The target was a DUF3781 domain-containing protein from the Terrabacteria group. Its site was a largely helical surface with adjoining loops, where hydrophobic side chains lay among charged ones.

Target sequence: MNIGDFLNRKLWENDMMSDRVILIDNIDEIHTTEMGADRIRRNLKLENVDVVEYCKDKIMDENCHIYRQGKNWYCEIDSVKITVNYYSYTIITAHIIK

The starting binder, an antibody Fv: VH: QVQLVQSGAEVKKPGSSVKVSCKASGYGIDYFLISWVRQAPGQGLEYLGIIALYDGEANYNEKFKGRVTITADKSTSTAYMELSSLRSEDTAVYYCARVQLPPGDITANLRVWGQGTMVTVSS VL: DVVMTQSPLSLPVTLGQPASISCRSSQSLDPNSGNSGLYWFQQRPGQSPRRLIYKFSNRSSGVPDRFSGSGSGTDFTLKISRVEAEDVGVYYCMQSNDDSVTFGQGTKLEIK

Structure prediction before any mutation:
């Protein structure tokens, strides 16, 4: 078995793993733009907070429901929904649900 | 945070074997893929093989097949690399490195590296 | 196996000047394949390698934007727009495909 076949088989097993485990394993890749940070700050009504660290803390909370749909991770906790691009780990948006 | 901590330096005689350990810590550790890479003094890097911690299945660089054995102990989150029939040419720093399979990157991408283990083979 | 050839092998640079390191592969590398990748690593004196660039041109987390990777086919380049003292070390390209994982010989970057 060459390394490509080996890794593809392990990827197939990863696709059966929890979306939570995959996203949290990559938590340090999470980032956003200045415009994205300003939008998230407005949407979540945050003041004097590092938006990226706030979102990472929410995602890391064991009560956060994490699922993939299309090209995004969706992370739902405490009436907050955080959207992260699956490929780039960019926080696209975050907003209050309800 | 993912961390890989390796065992200490070793001095070995030709013809013997060496076994280097790599203890992993971090989130999602059961899904870790650990590869091994070596670097002879003043030389470049050479890939040896890879193992999945959760099932202990390994894949080897064909160049080293028969001399390298890569194993895992899931209960301690530790990977091992054993090199047999040592020669002076095997003198090198041995690194473990973590491979991760994000979307679009199904390769030995060596994202996180251990601190290295110096193995010296001399008579 | 895919042979990776770096040039130059030694690169003295004045602080603040740009630096460019070439890497050539013996086979074409397909950037649209998930099973093919081209990577750049930095190894500072006495340290483990650190990944700078993954999958051809993507910077790893925490890597300054003065580092960039480019190229296609068989010819790839790592550029440093302004060399800083902390950039001293050896730089390696690496390819990973279905059959092999192979490194270039390394390029030693020094401040002159």

Every structure and binding outcome described here was computed, and none was measured. HC and LC mark the binder's heavy and light chains, each numbered sequentially. Each variant was compared with the parent, the best design up to that point.

The first variant was HC p.Phe32Trp + HC p.Pro103Phe. HC Phe32 in CDR-H1 grazed target Asp25, and HC Pro103 in CDR-H3 rested against target Tyr86. The pair was predicted to be tolerated, without gain, and the parent was kept. Neither larger ring found a new partner, which probably explained the lack of change.

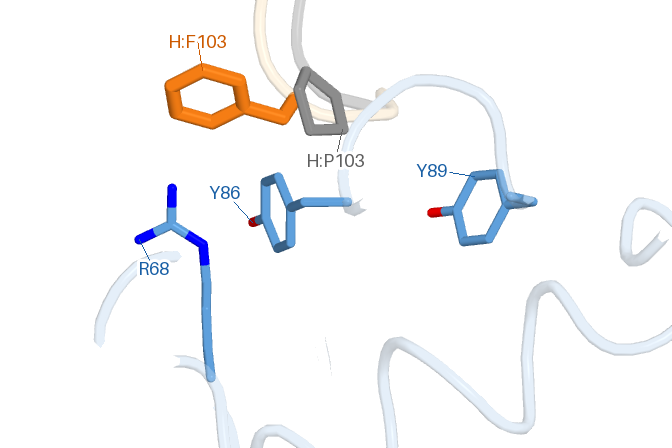
HC p.Pro103Phe near target Arg68, Tyr86 and Tyr89, with the old side chain gray, the new one orange and target residues blue. These views use one predicted model apiece and draw its polar contacts as dashes; the text goes by what most predictions agree on, which may be fewer bonds.

HC p.Pro103Leu + HC p.Ile106Tyr replaced the same proline and a CDR-H3 isoleucine lying against target Leu7, Asn8 and Leu11. Predicted binding was about the same, and neither edit was retained. Both replacements kept the old packing partners. HC Leu103 added a backbone hydrogen bond to target Tyr86, perhaps offset by the loss of the bond between LC Asp99 and target Asn2.

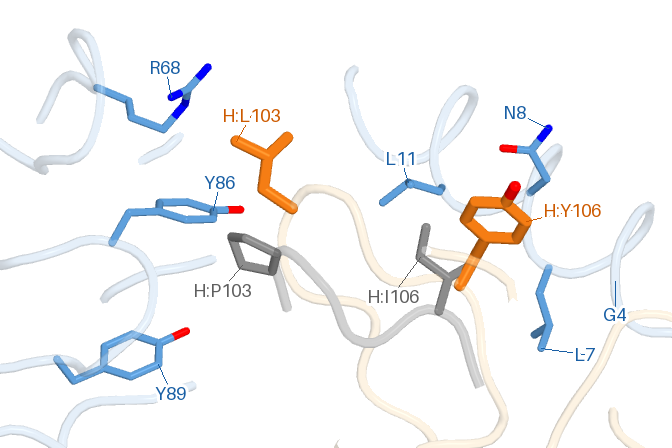
HC p.Pro103Leu + HC p.Ile106Tyr with target Leu7, Asn8, Leu11 and Tyr86.

In HC p.Tyr54Lys + HC p.Pro103Phe + LC p.Asp99Tyr, the proline changed along with two hydrogen-bonding residues: a CDR-H2 tyrosine touching target Glu13 and a CDR-L3 aspartate touching target Asn2. The combination was expected neither to help nor to hurt, and was set aside. HC Lys54 only brushed Glu13, LC Tyr99 traded the hydrogen bond for packing, and HC Phe103 again lay against target Tyr86. Small gains and losses may have cancelled.

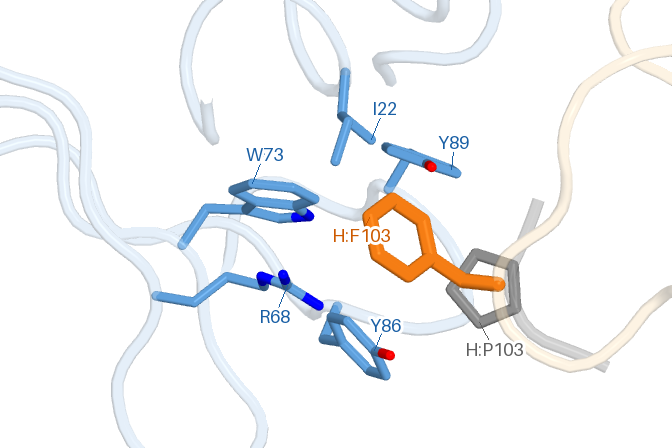
HC p.Pro103Phe with target Ile22, Arg68, Trp73 and Tyr86.

HC p.Arg111Ala + LC p.Ser61Asp altered a CDR-H3 arginine, hydrogen-bonded to target Asn26 and salt-bridged to Glu29, and a CDR-L2 serine bonded to the backbone of target Asp28. The edits were predicted to be tolerated, and the parent stood. All those bonds disappeared, suggesting that they contributed little, as is common when polar groups can be satisfied by water instead.

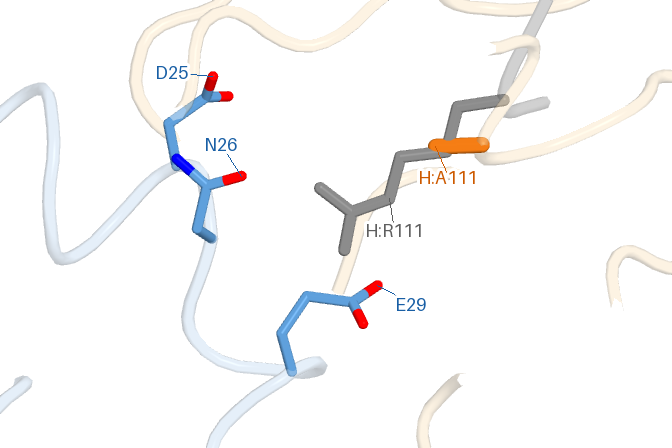
HC p.Arg111Ala with target Asp25, Asn26 and Glu29.

Next came HC p.Leu33Ser + HC p.Asp55Glu + HC p.Thr107Arg. The CDR-H1 leucine packed against target Lys10, the CDR-H2 aspartate paired with that lysine's charge, and the CDR-H3 threonine skimmed target Leu7. Predicted binding was weaker, and the variant was dropped. The complex could not be modelled reliably, so its contacts were unknown. Disturbance around Lys10 and the bulky new arginine were both possible causes.

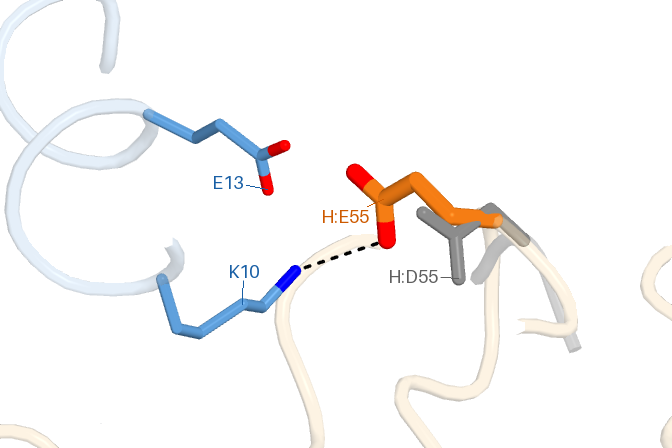
HC p.Asp55Glu with target Lys10 and Glu13.

HC p.Pro103Asp + LC p.Asn58Tyr + LC p.Ser61Asn changed the proline on target Tyr86, a CDR-L2 asparagine without a stable partner, and the serine on target Asp28. Predicted affinity hardly moved, leaving the parent in place. HC Asp103 gained a salt bridge to target Arg68 and a backbone hydrogen bond to Tyr86, while the LC contacts stayed as before. The cost of desolvating the new charge may have consumed its benefit.

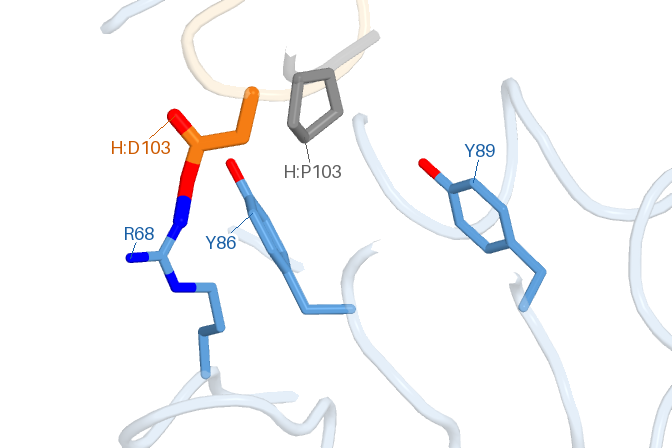
HC p.Pro103Asp with target Arg68, Tyr86 and Tyr89.

HC p.Pro102Arg + HC p.Pro103Phe + LC p.Asp98Asn replaced adjacent CDR-H3 prolines, which grazed target Tyr89 and rested on Tyr86 respectively, and a CDR-L3 aspartate whose backbone bonded to that of target Ile3 and Gly4. The set was predicted to be advantageous and became the parent. HC Arg102 packed against target Asn26 and Tyr89, hydrogen-bonded to Asn26, and took over the Glu29 salt bridge from HC Arg111. HC Phe103 now nestled among target Ile22, Arg68, Trp73 and Tyr86, surroundings suited to an aromatic ring, while LC Asn98 kept the backbone bonds. Since the phenylalanine had brought no gain beside HC Pro102, replacing that rigid neighbour may have let it reach this pocket, although no edit was isolated.

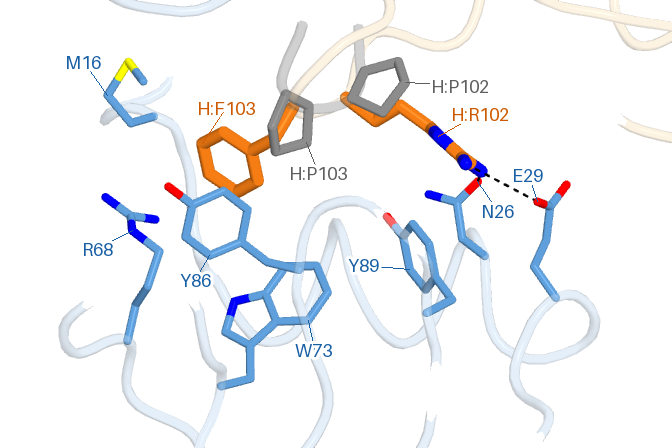
HC p.Pro102Arg + HC p.Pro103Phe with target Asn26, Glu29, Arg68, Trp73, Tyr86 and Tyr89.

HC p.Ile29Ala + HC p.Arg111Ser shortened a CDR-H1 isoleucine with no lasting target contact and the arginine now bonded to target Asn26 and the Asp25 backbone. Predicted binding was essentially unchanged, and the edits were not kept. HC Ser111 lost those bonds, again suggesting that the arginine was dispensable, though new contacts by HC Tyr27 may have compensated.

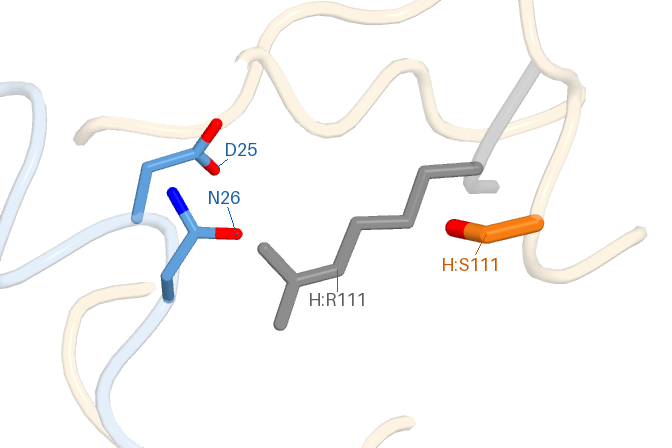
HC p.Arg111Ser with target Asp25 and Asn26.

HC p.Tyr31Arg + HC p.Glu57Asp + LC p.Tyr54Asp involved a CDR-H1 tyrosine on target Met17 and Val21, a CDR-H2 glutamate engaging target Phe6, Arg9 and Lys10, and a framework tyrosine hydrogen-bonded to target Glu29. The variant was expected to reduce affinity and was discarded. HC Asp57 preserved the glutamate's contacts. HC Arg31 abandoned the hydrophobic patch for target Asp25, which lost its salt bridge to HC Arg98, and LC Asp54 put a negative charge beside Glu29. Lost packing and charge repulsion were both plausible causes.

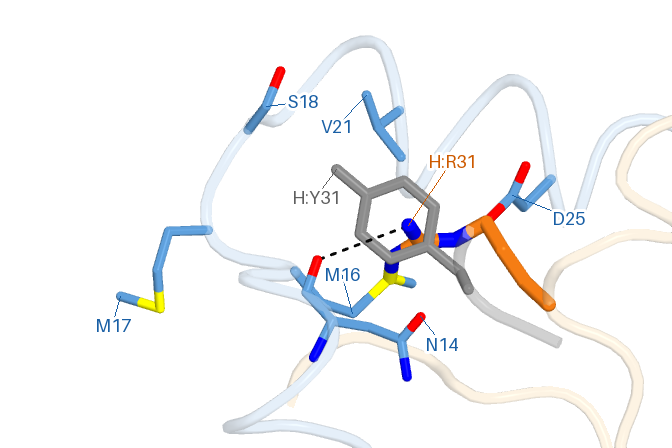
HC p.Tyr31Arg with target Met17, Val21 and Asp25.

In HC p.Tyr54Lys + HC p.Ile106Thr + LC p.Asn35Ser, the outgoing tyrosine lay against target Lys10 and Asn14, the isoleucine against target Leu7, Asn8 and Leu11, and the CDR-L1 asparagine hydrogen-bonded to Asn8. Predicted binding was stronger, and all three edits were carried forward. HC Lys54 reached target Asp15 and Met16, bonding to the Asp15 backbone. HC Thr106 kept the isoleucine's partners, and LC Ser35 lost contact. Lysine may have suited this acidic loop, but it had brought no gain in an earlier combination, so any benefit seemed to depend on context.

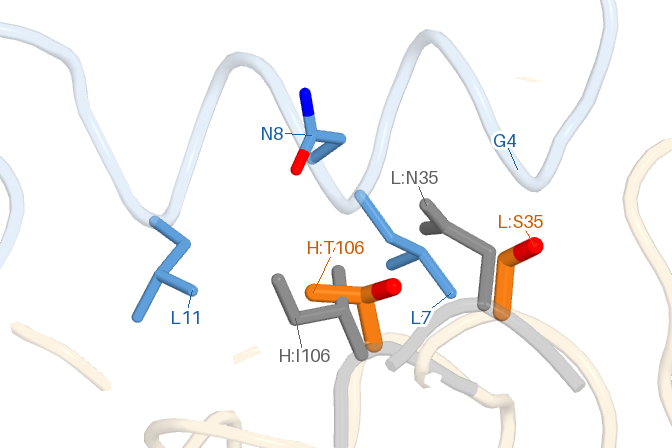
HC p.Ile106Thr + LC p.Asn35Ser with target Gly4, Leu7, Asn8 and Leu11.

HC p.Phe32Trp + HC p.Ala108Val + LC p.Asp99Tyr enlarged a phenylalanine now without a steady partner, a CDR-H3 alanine brushing target Ile3 and Leu7, and the aspartate bonded to target Asn2. The edits were expected to enhance affinity and entered the parent. LC Tyr99 packed against Asn2, while the other two made no new contacts. Elsewhere some packing was lost, but hydrogen bonds appeared from HC Tyr31 to target Asp15 and from the HC Leu101 backbone to target Asn26. The gain may therefore have been indirect, particularly as both aromatic edits had appeared in neutral variants.

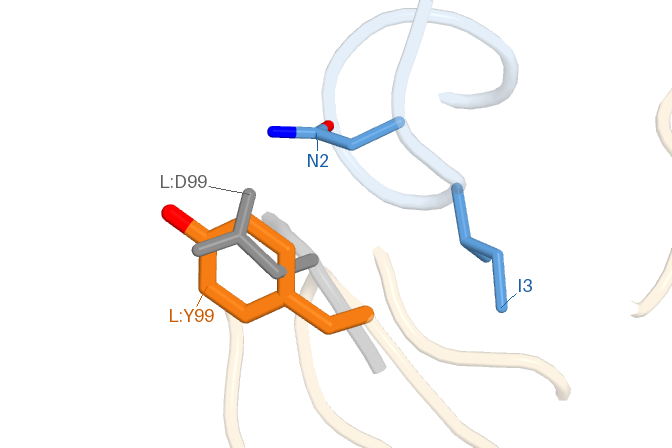
LC p.Asp99Tyr with target Asn2 and Ile3.

HC p.Phe103Pro + LC p.Asn98Asp restored two starting residues. The phenylalanine by then contacted target Leu11, Trp12, Ile22, Arg68, Trp73, Tyr86 and Tyr87, and the asparagine made a backbone bond to target Ile3. The reversal was predicted to be severely damaging and was rejected. HC Pro103 retained only Tyr86, whereas LC Asp98 bonded to the backbones of both Ile3 and Gly4. Emptying the pocket was thus the likelier cause.

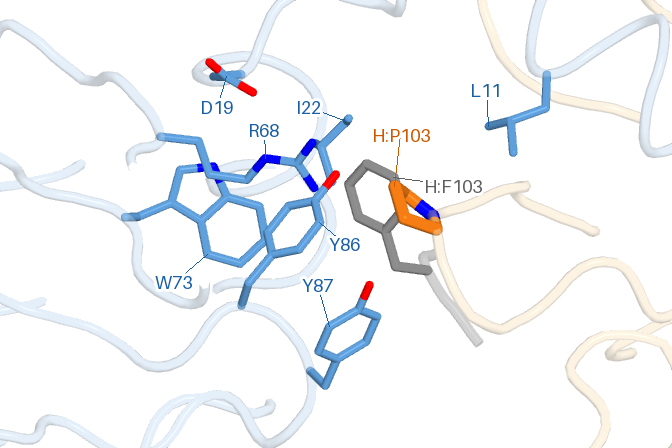
HC p.Phe103Pro with target Leu11, Ile22, Arg68, Trp73, Tyr86 and Tyr87.

HC p.Ile29Ala + LC p.Ser33Asp changed residues in CDR-H1 and CDR-L1 that had no persistent contact with the target. The pair was expected to help, and this variant became the parent. Neither new residue engaged the target. HC Arg102 gained a hydrogen bond to the backbone of target Tyr87, but other bonds were lost, and the contacts did not explain the improvement.

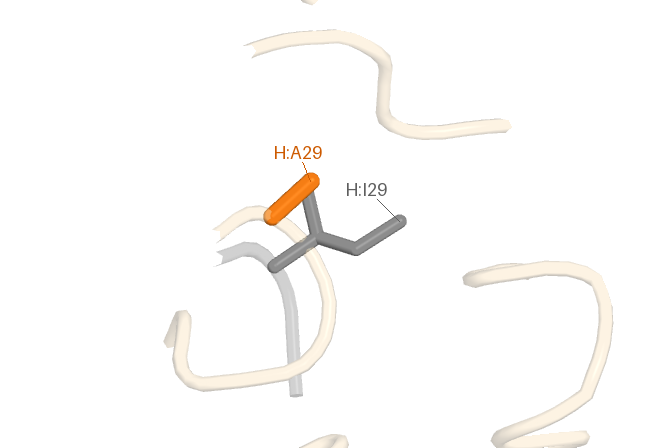
HC p.Ile29Ala, with no target residue near enough to be drawn.

HC p.Ala52Ile + HC p.Phe103Tyr + HC p.Val108Met replaced a CDR-H2 alanine against target Lys10, the phenylalanine in the pocket, and the valine skimming target Ile3 and Leu7. Predicted binding was far weaker, so the parent remained. HC Ile52 added contact with target Phe6, and HC Met108 stayed peripheral. HC Tyr103 lost target Leu11, Trp12, Trp73 and Tyr87, while HC Tyr27 and Tyr31 lost target Met17. The pocket may have accommodated a polar hydroxyl poorly, though added bulk at the other positions could also have shifted the binder.

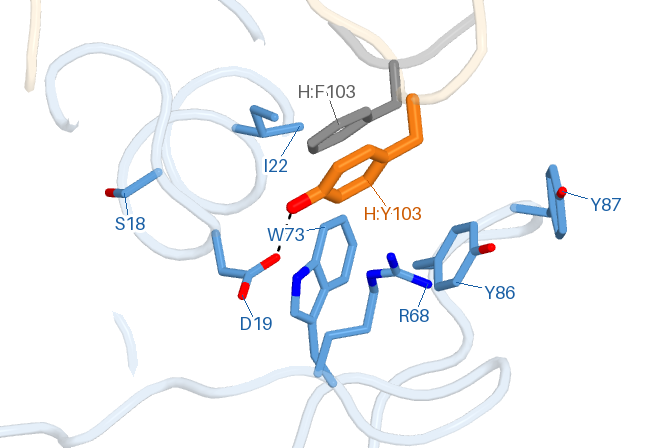
HC p.Phe103Tyr with target Ile22, Arg68, Trp73, Tyr86 and Tyr87.

HC p.Ile50Met + HC p.Arg102Lys + LC p.Asn98Gln exchanged a CDR-H2 isoleucine on target Phe6, the arginine engaging target Asn26, Glu29, Tyr87 and Tyr89, and the asparagine bonded to target Ile3. The edits were predicted to be tolerated but offered no advantage and were not adopted. HC Met50 extended to target Ile3 and Leu7, and LC Gln98 added bonds to target Asn2, Gly4 and Asp5. HC Lys102 lost the Tyr87 bond but kept the packing and the Glu29 salt bridge, suggesting that either long, positive side chain could serve.

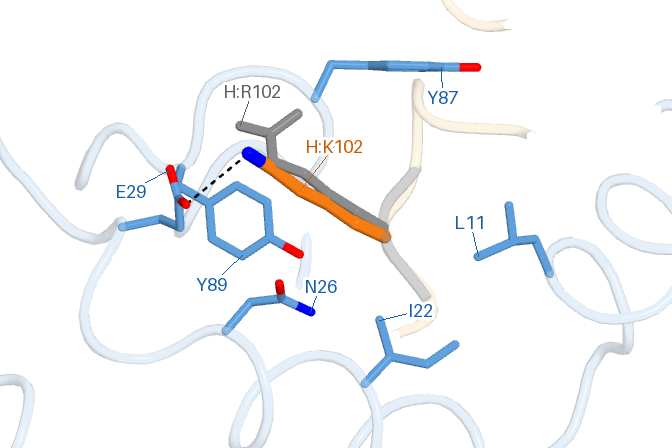
HC p.Arg102Lys with target Asn26, Glu29, Tyr87 and Tyr89.

The best design overall carried HC p.Ile29Ala + HC p.Phe32Trp + HC p.Tyr54Lys + HC p.Pro102Arg + HC p.Pro103Phe + HC p.Ile106Thr + HC p.Ala108Val + LC p.Ser33Asp + LC p.Asn35Ser + LC p.Asp98Asn + LC p.Asp99Tyr. Its predicted binding was far stronger than that of the starting Fv, and its interface was modelled with confidence.

Its sequence: VH: QVQLVQSGAEVKKPGSSVKVSCKASGYGADYWLISWVRQAPGQGLEYLGIIALKDGEANYNEKFKGRVTITADKSTSTAYMELSSLRSEDTAVYYCARVQLRFGDTTVNLRVWGQGTMVTVSS VL: DVVMTQSPLSLPVTLGQPASISCRSSQSLDPNDGSSGLYWFQQRPGQSPRRLIYKFSNRSSGVPDRFSGSGSGTDFTLKISRVEAEDVGVYYCMQSNNYSVTFGQGTKLEIK

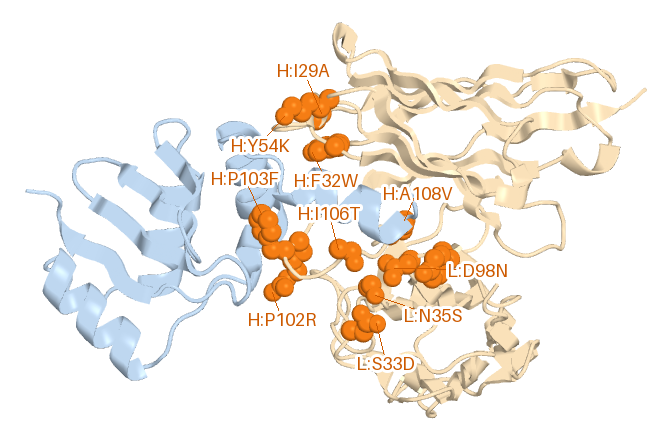
The whole final complex, with the target pale blue, the binder pale orange and side chains that differ from the start as orange spheres.

Against this target, the predictions most clearly favored phenylalanine at HC 103, filling the pocket around target Ile22, Trp73 and Tyr86, beside arginine or lysine at HC 102 to meet target Glu29. The favored interface also placed HC Tyr27 and Tyr31 against target Met17, acidic HC 55 and 57 at the basic patch of target Arg9 and Lys10, HC Lys54 by target Glu13 and Asp15, and HC Arg98 at target Asp25. LC 98 held target Ile3 through its backbone with every side chain tried, and HC 111 accepted small residues. The choices to avoid, each inferred from combined edits, were proline or tyrosine at HC 103, arginine in place of HC Tyr31, an acid beside target Glu29, and disturbance of the residues around target Lys10.